Q: The target is the phosphohistidine phosphatase SixA from Salinicola, possibly just one domain of it, and the starting design is a 67-residue minibinder. How does it sit, given these sequences?

Target: MGWLAVVRHGEAGQGRPDAARQLTRRGEQEALQAGQWLASRPALSGATIWSSPYLRARQTARAIADAVDGDIETVEGVTPDDDVGALVERLTLLDVSRPLILVSHMPLVGLLTGRLTEGASHSGAMFPTAGIALLEADVWAAGCASLRAFVSPS

Starting binder: MSKFTEKQKEVLIGIVRVVDKPLEEGSKEAKKIVKENIKYISEELRKKIIEILKNRLGREIEELLNN

Backbone model:
Amino acid sequence: MGWLAVVRHGEAGQGRPDAARQLTRRGEQEALQAGQWLASRPALSGATIWSSPYLRARQTARAIADAVDGDIETVEGVTPDDDVGALVERLTLLDVSRPLILVSHMPLVGLLTGRLTEGASHSGAMFPTAGIALLEADVWAAGCASLRAFVSPS
Amino acid sequence: MSKFTEKQKEVLIGIVRVVDKPLEEGSKEAKKIVKENIKYISEELRKKIIEILKNRLGREIEELLNN
């Protein structure tokens, strides 16, 4: 049985280029709260943390890593416009015994959550900034996961 | 969880992709993949294939995997 936490980055400010937009002060507080919630999940003990290379995702992942005492990997294929099918293929190859925390963007986090829980029909979930979907599965594939929690900072 | 060989990864990815195809086409392709690669399908890989395929599993694929 494996665990995946899908996390949307915290609130980000304006700026150019888009990949360099930083968290706002509110976004930093959201990321801190998300990290605290994730750290309180025994199921996520020892999780690897994957982050989009975009600065707002990396800042969110840093706050999470500080809270869960985890290692961050910056990975390709998890930016806003990346293909959800390709991401599922990568997740399918993972060892499900190791929990994963994925910090990414709308719409991809919504599409991924919907694909894994509902199957091939494309029902995207709505994520607030720093929102978290906690998924459980024996294999990361379309329709194979259960949504165990959906939370967001207050 | 054990590491899959490169051949087993190819099989797994092929199965994952059939879910996106129309049911009849996906079921035919899944059967072909399983039949052609049966010697590489370990118990762990078999369990994942069964869970991924769900209603695409069909009697013929079940028989191949339980052989």
């Amino acid at each position: 049985m494996g665990w995946l936490a899908v996390v949307r980055h915290g609130e980000a400010g304006q700026g150019r280029p888009d990949a360099a937009r930083q968290l706002t002060r509110r976004g930093e507080q959201e990321a801190l709260q998300a990290g605290q919630w994730l750290a309180s999940r025994p199921a996520l003990s020892g999780a690897t943390i994957w982050s989009s290379p975009y600065l707002r995702a990396r800042q969110t992942a840093r706050a999470i890593a500080d809270a869960v005492d985890g290692d961050i990997e910056t990975v390709e294929g998890v930016t806003p416009d990346d293909d959800v099918g390709a991401l599922v293929e990568r997740l399918t190859l993972l060892d499900v015994s190791r929990p994963l925390i994925l910090v990414s963007h709308m719409p991809l986090v919504g599409l991924l959550t919907g694909r894994l829980t509902e199957g091939a029909s494309h029902s995207g979930a709505m994520f607030p900034t720093a929102g978290i979907a906690l998924l459980e599965a024996d294999v990361w594939a379309a329709g194979c996961a259960s949504l165990r929690a959906f939370v967001s900072p207050s | 969880m054990s590491k899959f060989t490169e051949k087993q990864k190819e099989v797994l990815i092929g199965i994952v992709r059939v879910v996106d195809k129309p049911l009849e086409e996906g079921s035919k392709e899944a059967k072909k993949i399983v039949k052609e690669n049966i010697k590489y399908i370990s118990e762990e890989l078999r369990k994942k294939i069964i869970e991924i395929l769900k209603n695409r599993l069909g009697r013929e694929i079940e028989e191949l995997l339980n052989n």

A: All structures and outcomes here are computed predictions, with no laboratory measurement behind them. The binder's helix 1 lays Lys9, Leu12, Ile13, Val16 and Arg17 across the target's helical residues Glu89, Thr92 and Leu93. Binder Arg17 forms a salt bridge with target Glu89, and binder Asp20 with target Arg115.

On helix 3, Lys48, Glu51 and Ile52 rest against a target loop around Val139, leaving Glu51 near the like charge of target Asp138. Binder Lys54 touches target Cys144 and hydrogen-bonds to the backbone of Gly143. This design is the initial reference, and each variant is built on the current reference and compared with it.

Q: What do F4L and K9E do together?

A: The pair is computed to be favorable. The binder's loop residue 4 has no stable target contact in either form, and Glu9 lies against target Leu93 as lysine did. Elsewhere, binder Glu51 gains contact with target Cys144 and is no longer close to Asp138. Less repulsion may help, though neither substitution can be credited alone. This variant becomes the reference.

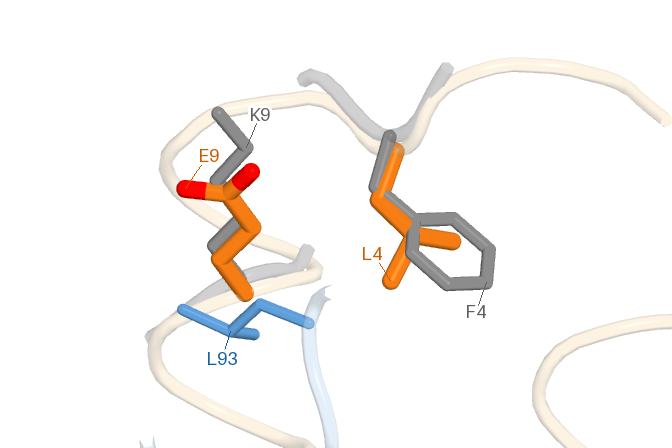
K9E and F4L are shown with target Leu93, with old side chains in gray, new ones in orange and target residues in blue. Only one of the repeated predictions is pictured each time, with dashes for its possible hydrogen bonds; the discussion ignores those that don't recur across predictions.

Q: What about R17K with D20N?

A: They are computed to be strongly unfavorable, and no reliable pose emerges. In the reference, these helix 1 residues form salt bridges with target Glu89 and Arg115. Lysine keeps the charge at 17 but has less reach, while asparagine removes the charge at 20. Weakening either pairing could be responsible.

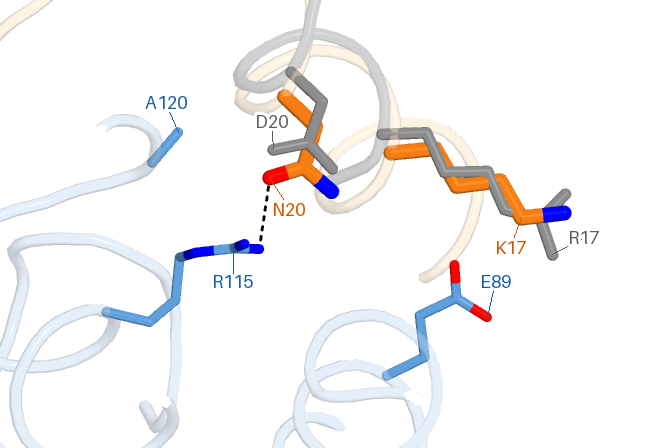
D20N and R17K are shown with target Glu89, Arg115 and Ala120.

Q: How do E51D and K54G fare on helix 3?

A: The computed effect is highly unfavorable, leaving the binder's placement uncertain. Glu51 lies against target Val139 and Cys144, which the shorter aspartate may struggle to reach. Glycine removes the Lys54 side chain, whose partner is the target's Gly143 backbone, and also tends to destabilize helices. These effects cannot be separated.

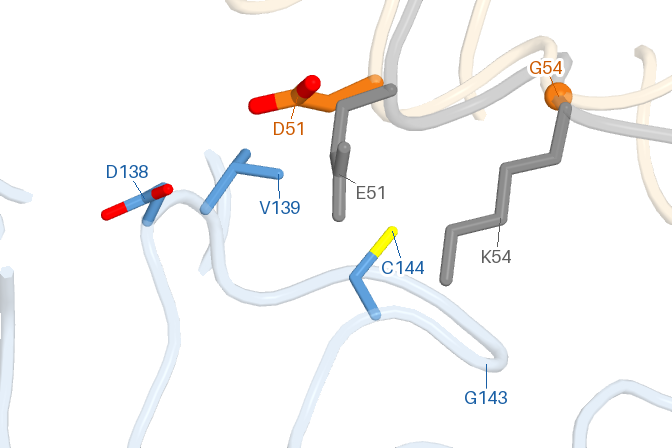
E51D and K54G are shown with target Asp138, Val139, Gly143 and Cys144.

Q: And K35R?

A: It is computed to be essentially neutral. This helix 2 position makes no lasting contact with the target as lysine or arginine, and the charge is preserved. The reference keeps Lys35.

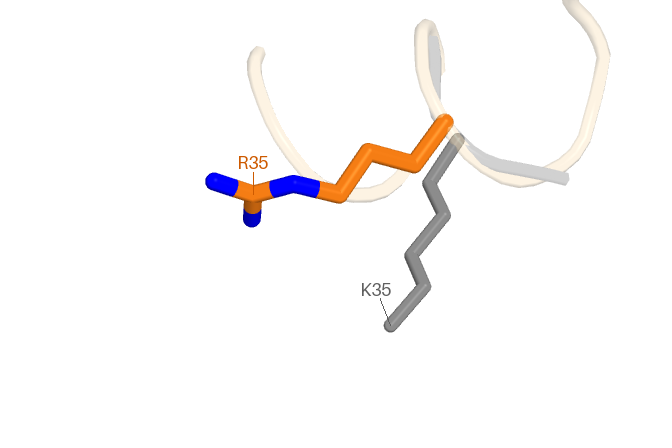
K35R is shown, with no target residue near enough to draw.

Q: What happens when L12F accompanies E51D?

A: This combination is computed to be strongly unfavorable, with no dependable pose. Binder Leu12 fits against target Thr92, where a rigid aromatic ring may be too bulky. Aspartate again shortens the side chain facing target Val139 and Cys144. Both variants containing E51D lose their pose, which casts suspicion on it without isolating it.

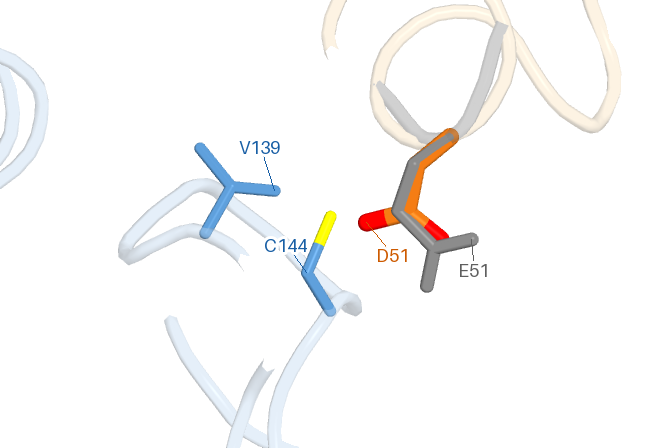
E51D is shown with target Val139 and Cys144, with the variant laid onto the earlier design's pose.

Q: What does E62K do?

A: It is computed to be favorable. Neither side chain at this helix 3 position holds a steady target contact in this comparison, so the benefit appears indirect. Binder Asn55 gains contacts with target Gly143 and Cys144, and Arg59 with target Gly119, while Glu51 leaves Cys144. The charge reversal may let the helix settle differently beside an acidic surface. Lys62 is carried forward.

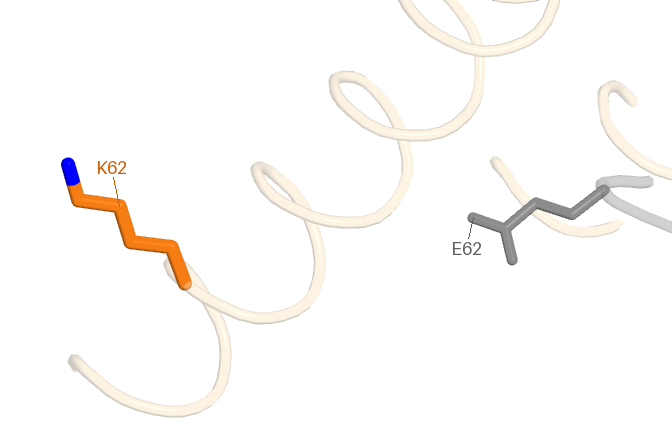
E62K is shown with the old binder laid onto the new pose and no target residue close enough to draw.

Q: How about E51K with N55A?

A: Together they are computed to be strongly favorable. Lys51 keeps the contact with target Val139 and adds Cys144. Ala55 still meets target Gly143, but gives up asparagine's hydrogen bond to that backbone and its contact with Cys144. Small, helix-favoring alanine may fit the loop well, and lysine avoids placing an acid near target Asp138, though their individual shares are unknown. Both enter the reference.

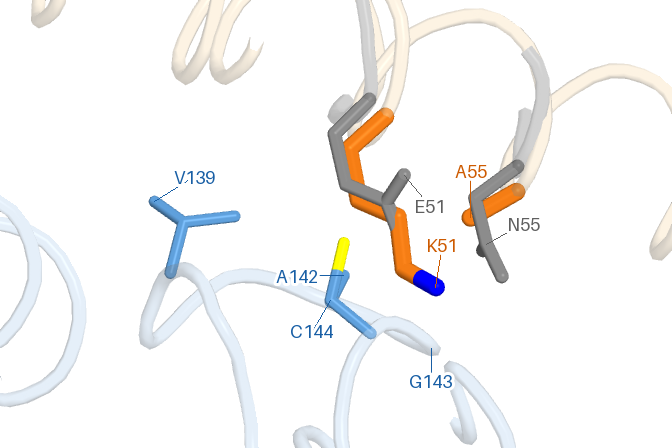
N55A and E51K are shown with target Val139, Ala142, Gly143 and Cys144.

Q: What comes of V16A and V18K on helix 1?

A: The outcome is computed to be very unfavorable. Val16 sits against target Thr92, whereas alanine only grazes Thr92 and Ala141. Position 18 has no stable target contact either way. Binder Ile13 now reaches Thr92, and Ala55 replaces Lys51 against target Cys144. Lost packing at 16 is a plausible cause, but Lys18 could also disturb the binder's fold.

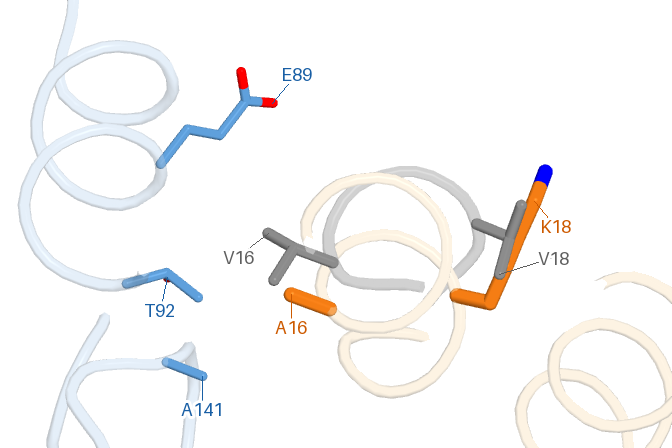
V16A and V18K are shown with target Glu89, Thr92 and Ala141.

Q: And E9K combined with R59L?

A: That is computed to be unfavorable. Position 9 stays against target Leu93. On helix 3, Leu59 keeps arginine's contact with target Gly119 and adds Glu118, while binder Lys51 loses Cys144. Replacing a positive side chain with a hydrocarbon beside acidic Glu118 may be costly, although this pair alone cannot establish that.

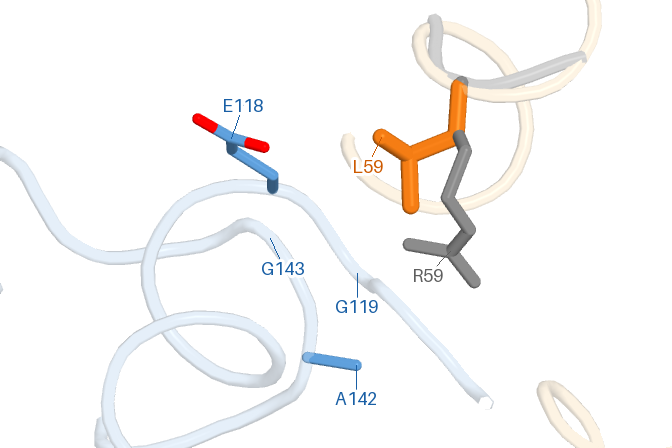
R59L is shown with target Glu118, Gly119, Ala142 and Gly143.

Q: What is the effect of L12E with V16I?

A: It is computed to be strongly unfavorable, despite added contacts. Glu12 stays against target Thr92 and hydrogen-bonds to it, while Ile16 touches Ala141 as well as Thr92. Binder Lys51 loses target Cys144. Partly burying a charge where leucine sat may cost more than the hydrogen bond returns, or the larger isoleucine may crowd the site.

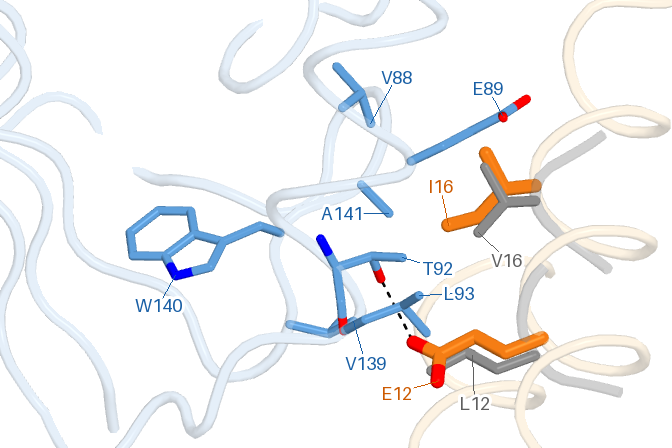
V16I and L12E are shown with target residues including Glu89, Thr92, Leu93 and Ala141.

Q: How does R59I behave by itself?

A: The substitution is computed to be highly unfavorable. Arg59 reaches target Gly119, but isoleucine has no consistent partner on the target. It is shorter, uncharged and branched near the backbone, so it probably supplies neither the reach nor the charge that suits this edge of the site.

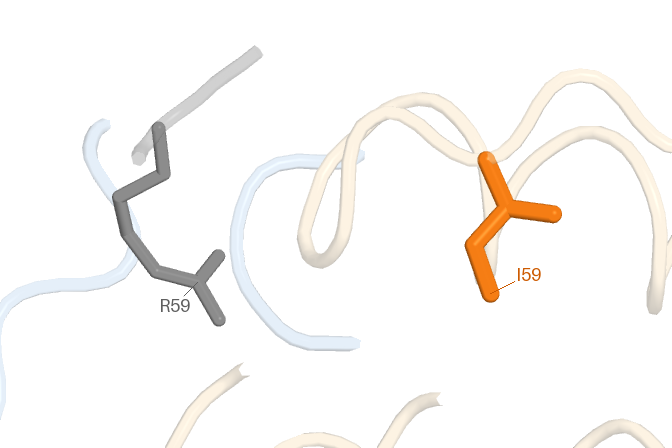
R59I is shown with the old binder laid onto the new pose and no target residue near enough to draw.

Q: What about M1Y and E9W?

A: They are computed to be very unfavorable, and the binder cannot be placed with confidence. In the reference, Met1 only brushes target Asp95, while Glu9 lies against Leu93. Tryptophan may be too large for that contact, though a contribution from the terminal tyrosine cannot be excluded.

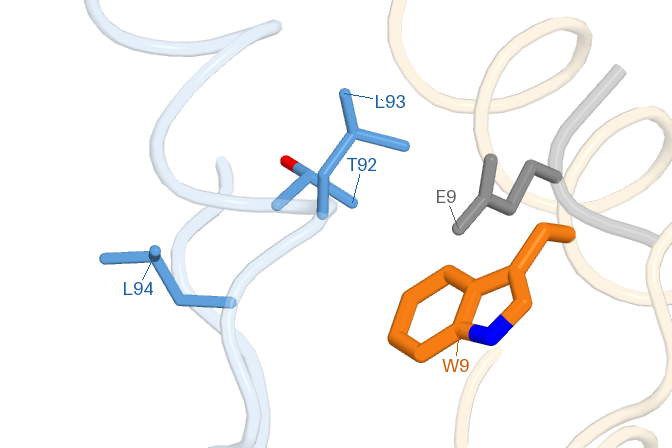
E9W is shown with target Thr92, Leu93 and Leu94.

Q: Do R56W and G58K change anything?

A: Their computed effect is about neutral. Neither helix 3 position engages the target steadily, before or after. Neighboring Arg59 gains packing and a hydrogen bond with target Ala142, the bond going to its backbone, but this brings no clear benefit. The reference stands.

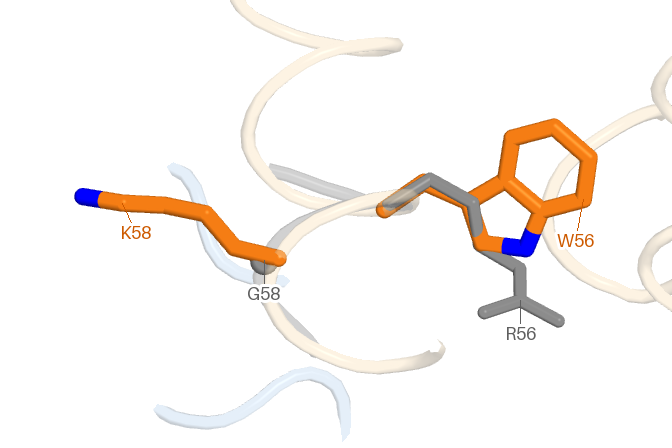
R56W and G58K are shown, with no target residue within drawing range.

Q: And I13K?

A: This one is computed to be unfavorable. Ile13 on helix 1 spans target Glu89 and Leu93, while lysine retains only Leu93. No salt bridge with Glu89 appears, which suggests that branched, nonpolar packing matters more here than an opposite charge.

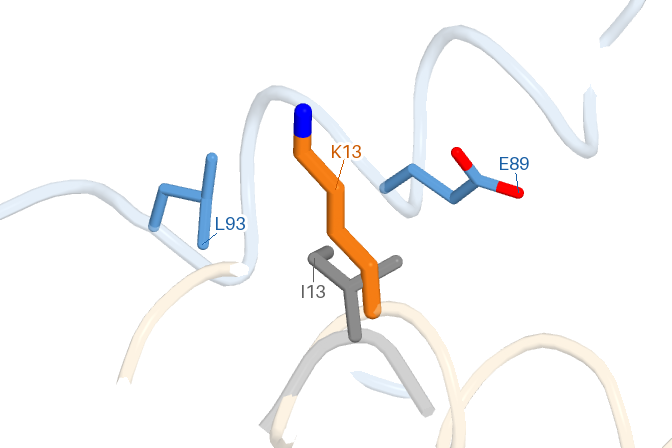
I13K is shown with target Glu89 and Leu93.

Q: What does K51L do?

A: It is computed to make little difference. Leucine keeps target Val139 and trades Cys144 for Asp138, while binder Arg59 gains a hydrogen bond to the target's Ala142 backbone. A positive charge therefore seems dispensable at 51, where lysine's hydrocarbon stem may do much the same job as leucine. Lys51 stays.

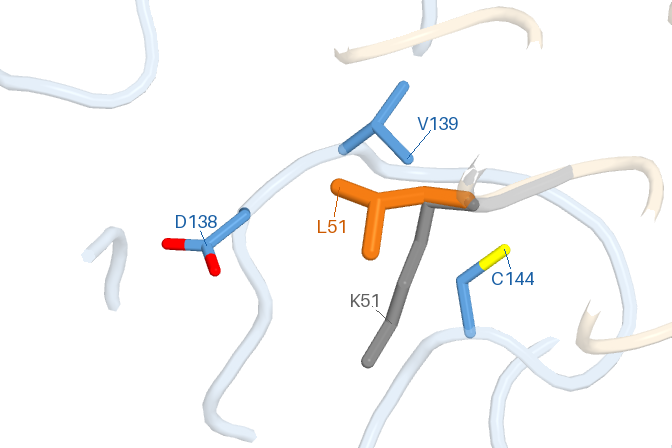
K51L is shown with target Asp138, Val139 and Cys144.

Q: How does E9K fare alone?

A: The computed result is roughly unchanged, and Glu9 is kept. Both side chains rest against target Leu93, probably through their carbon stems, so the charge seems unimportant here. This points to R59L as the likelier liability in the earlier pair, and cautions against crediting K9E for the first gain.

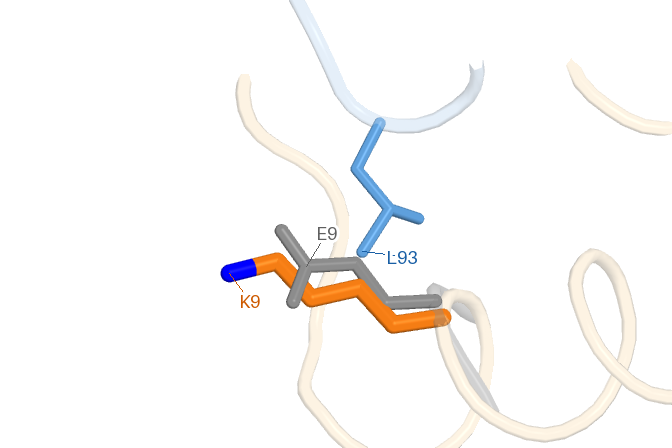
E9K is shown with target Leu93.

Q: What happens with R17A?

A: It is computed to be strongly unfavorable. Arg17 both lies against target Glu89 and forms a salt bridge with it, whereas alanine makes only glancing contact. This single substitution shows that the predictions depend heavily on the arginine, probably for both its length and its charge.

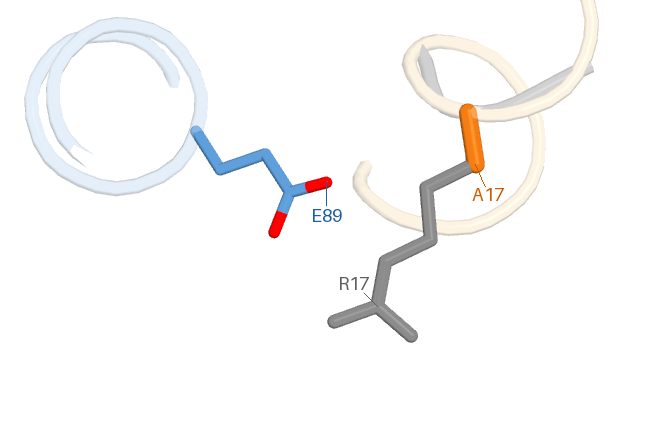
R17A is shown with target Glu89.

Q: And K51M with R59M?

A: The two are computed to be highly unfavorable. Met51 touches target Asp138 and Val139, just as the tolerated leucine does, while Met59 loses the hold on target Gly119. That makes position 59 the likelier cause, in keeping with the other replacements of its arginine.

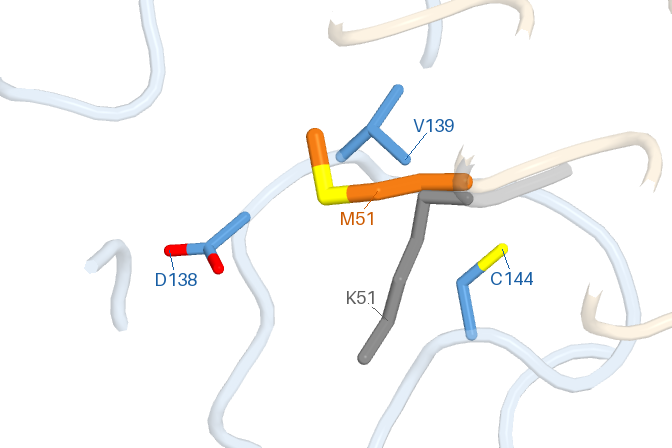
K51M is shown with target Asp138, Val139 and Cys144.

Q: Which design comes out best overall?

A: It is the reference established by E51K and N55A, which also carries F4L, K9E and E62K. It is computed to be far more favorable than the start, with a confidently predicted interface. In that complex, binder Lys3 touches target Asp95, and Lys62 forms a salt bridge with target Glu118, a pairing not seen steadily when E62K is introduced.

Final binder: MSKLTEKQEEVLIGIVRVVDKPLEEGSKEAKKIVKENIKYISEELRKKIIKILKARLGREIKELLNN

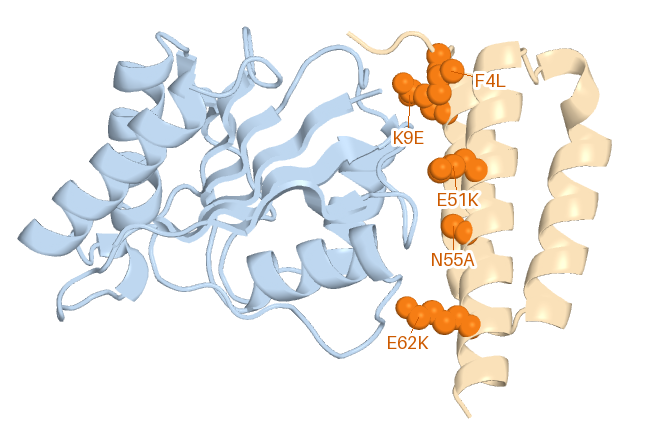
The final complex is shown with the target in pale blue, the binder in pale orange and side chains that differ from the start as orange spheres.

Q: What does this target want from a binder?

A: On helix 1, the predictions favor arginine at 17 against target Glu89, and aliphatic Leu12, Ile13 and Val16 over the target's Glu89, Thr92 and Leu93 patch. Position 9 accepts glutamate or lysine beside Leu93.

On helix 3, they favor keeping Lys48 and Ile52 against the target's Val139 loop, though neither is varied. Position 51 suits lysine or leucine, alongside a small alanine at 55 facing target Gly143. Arg59 and Lys62 supply long, positive side chains near target Gly119 and Glu118.

The predictions argue against trimming Arg17, putting lysine at 13 or making 59 nonpolar. With less certainty, since the evidence comes from paired substitutions, they also disfavor tryptophan at 9, an aromatic or acid at 12, resizing Val16 and aspartate at 51.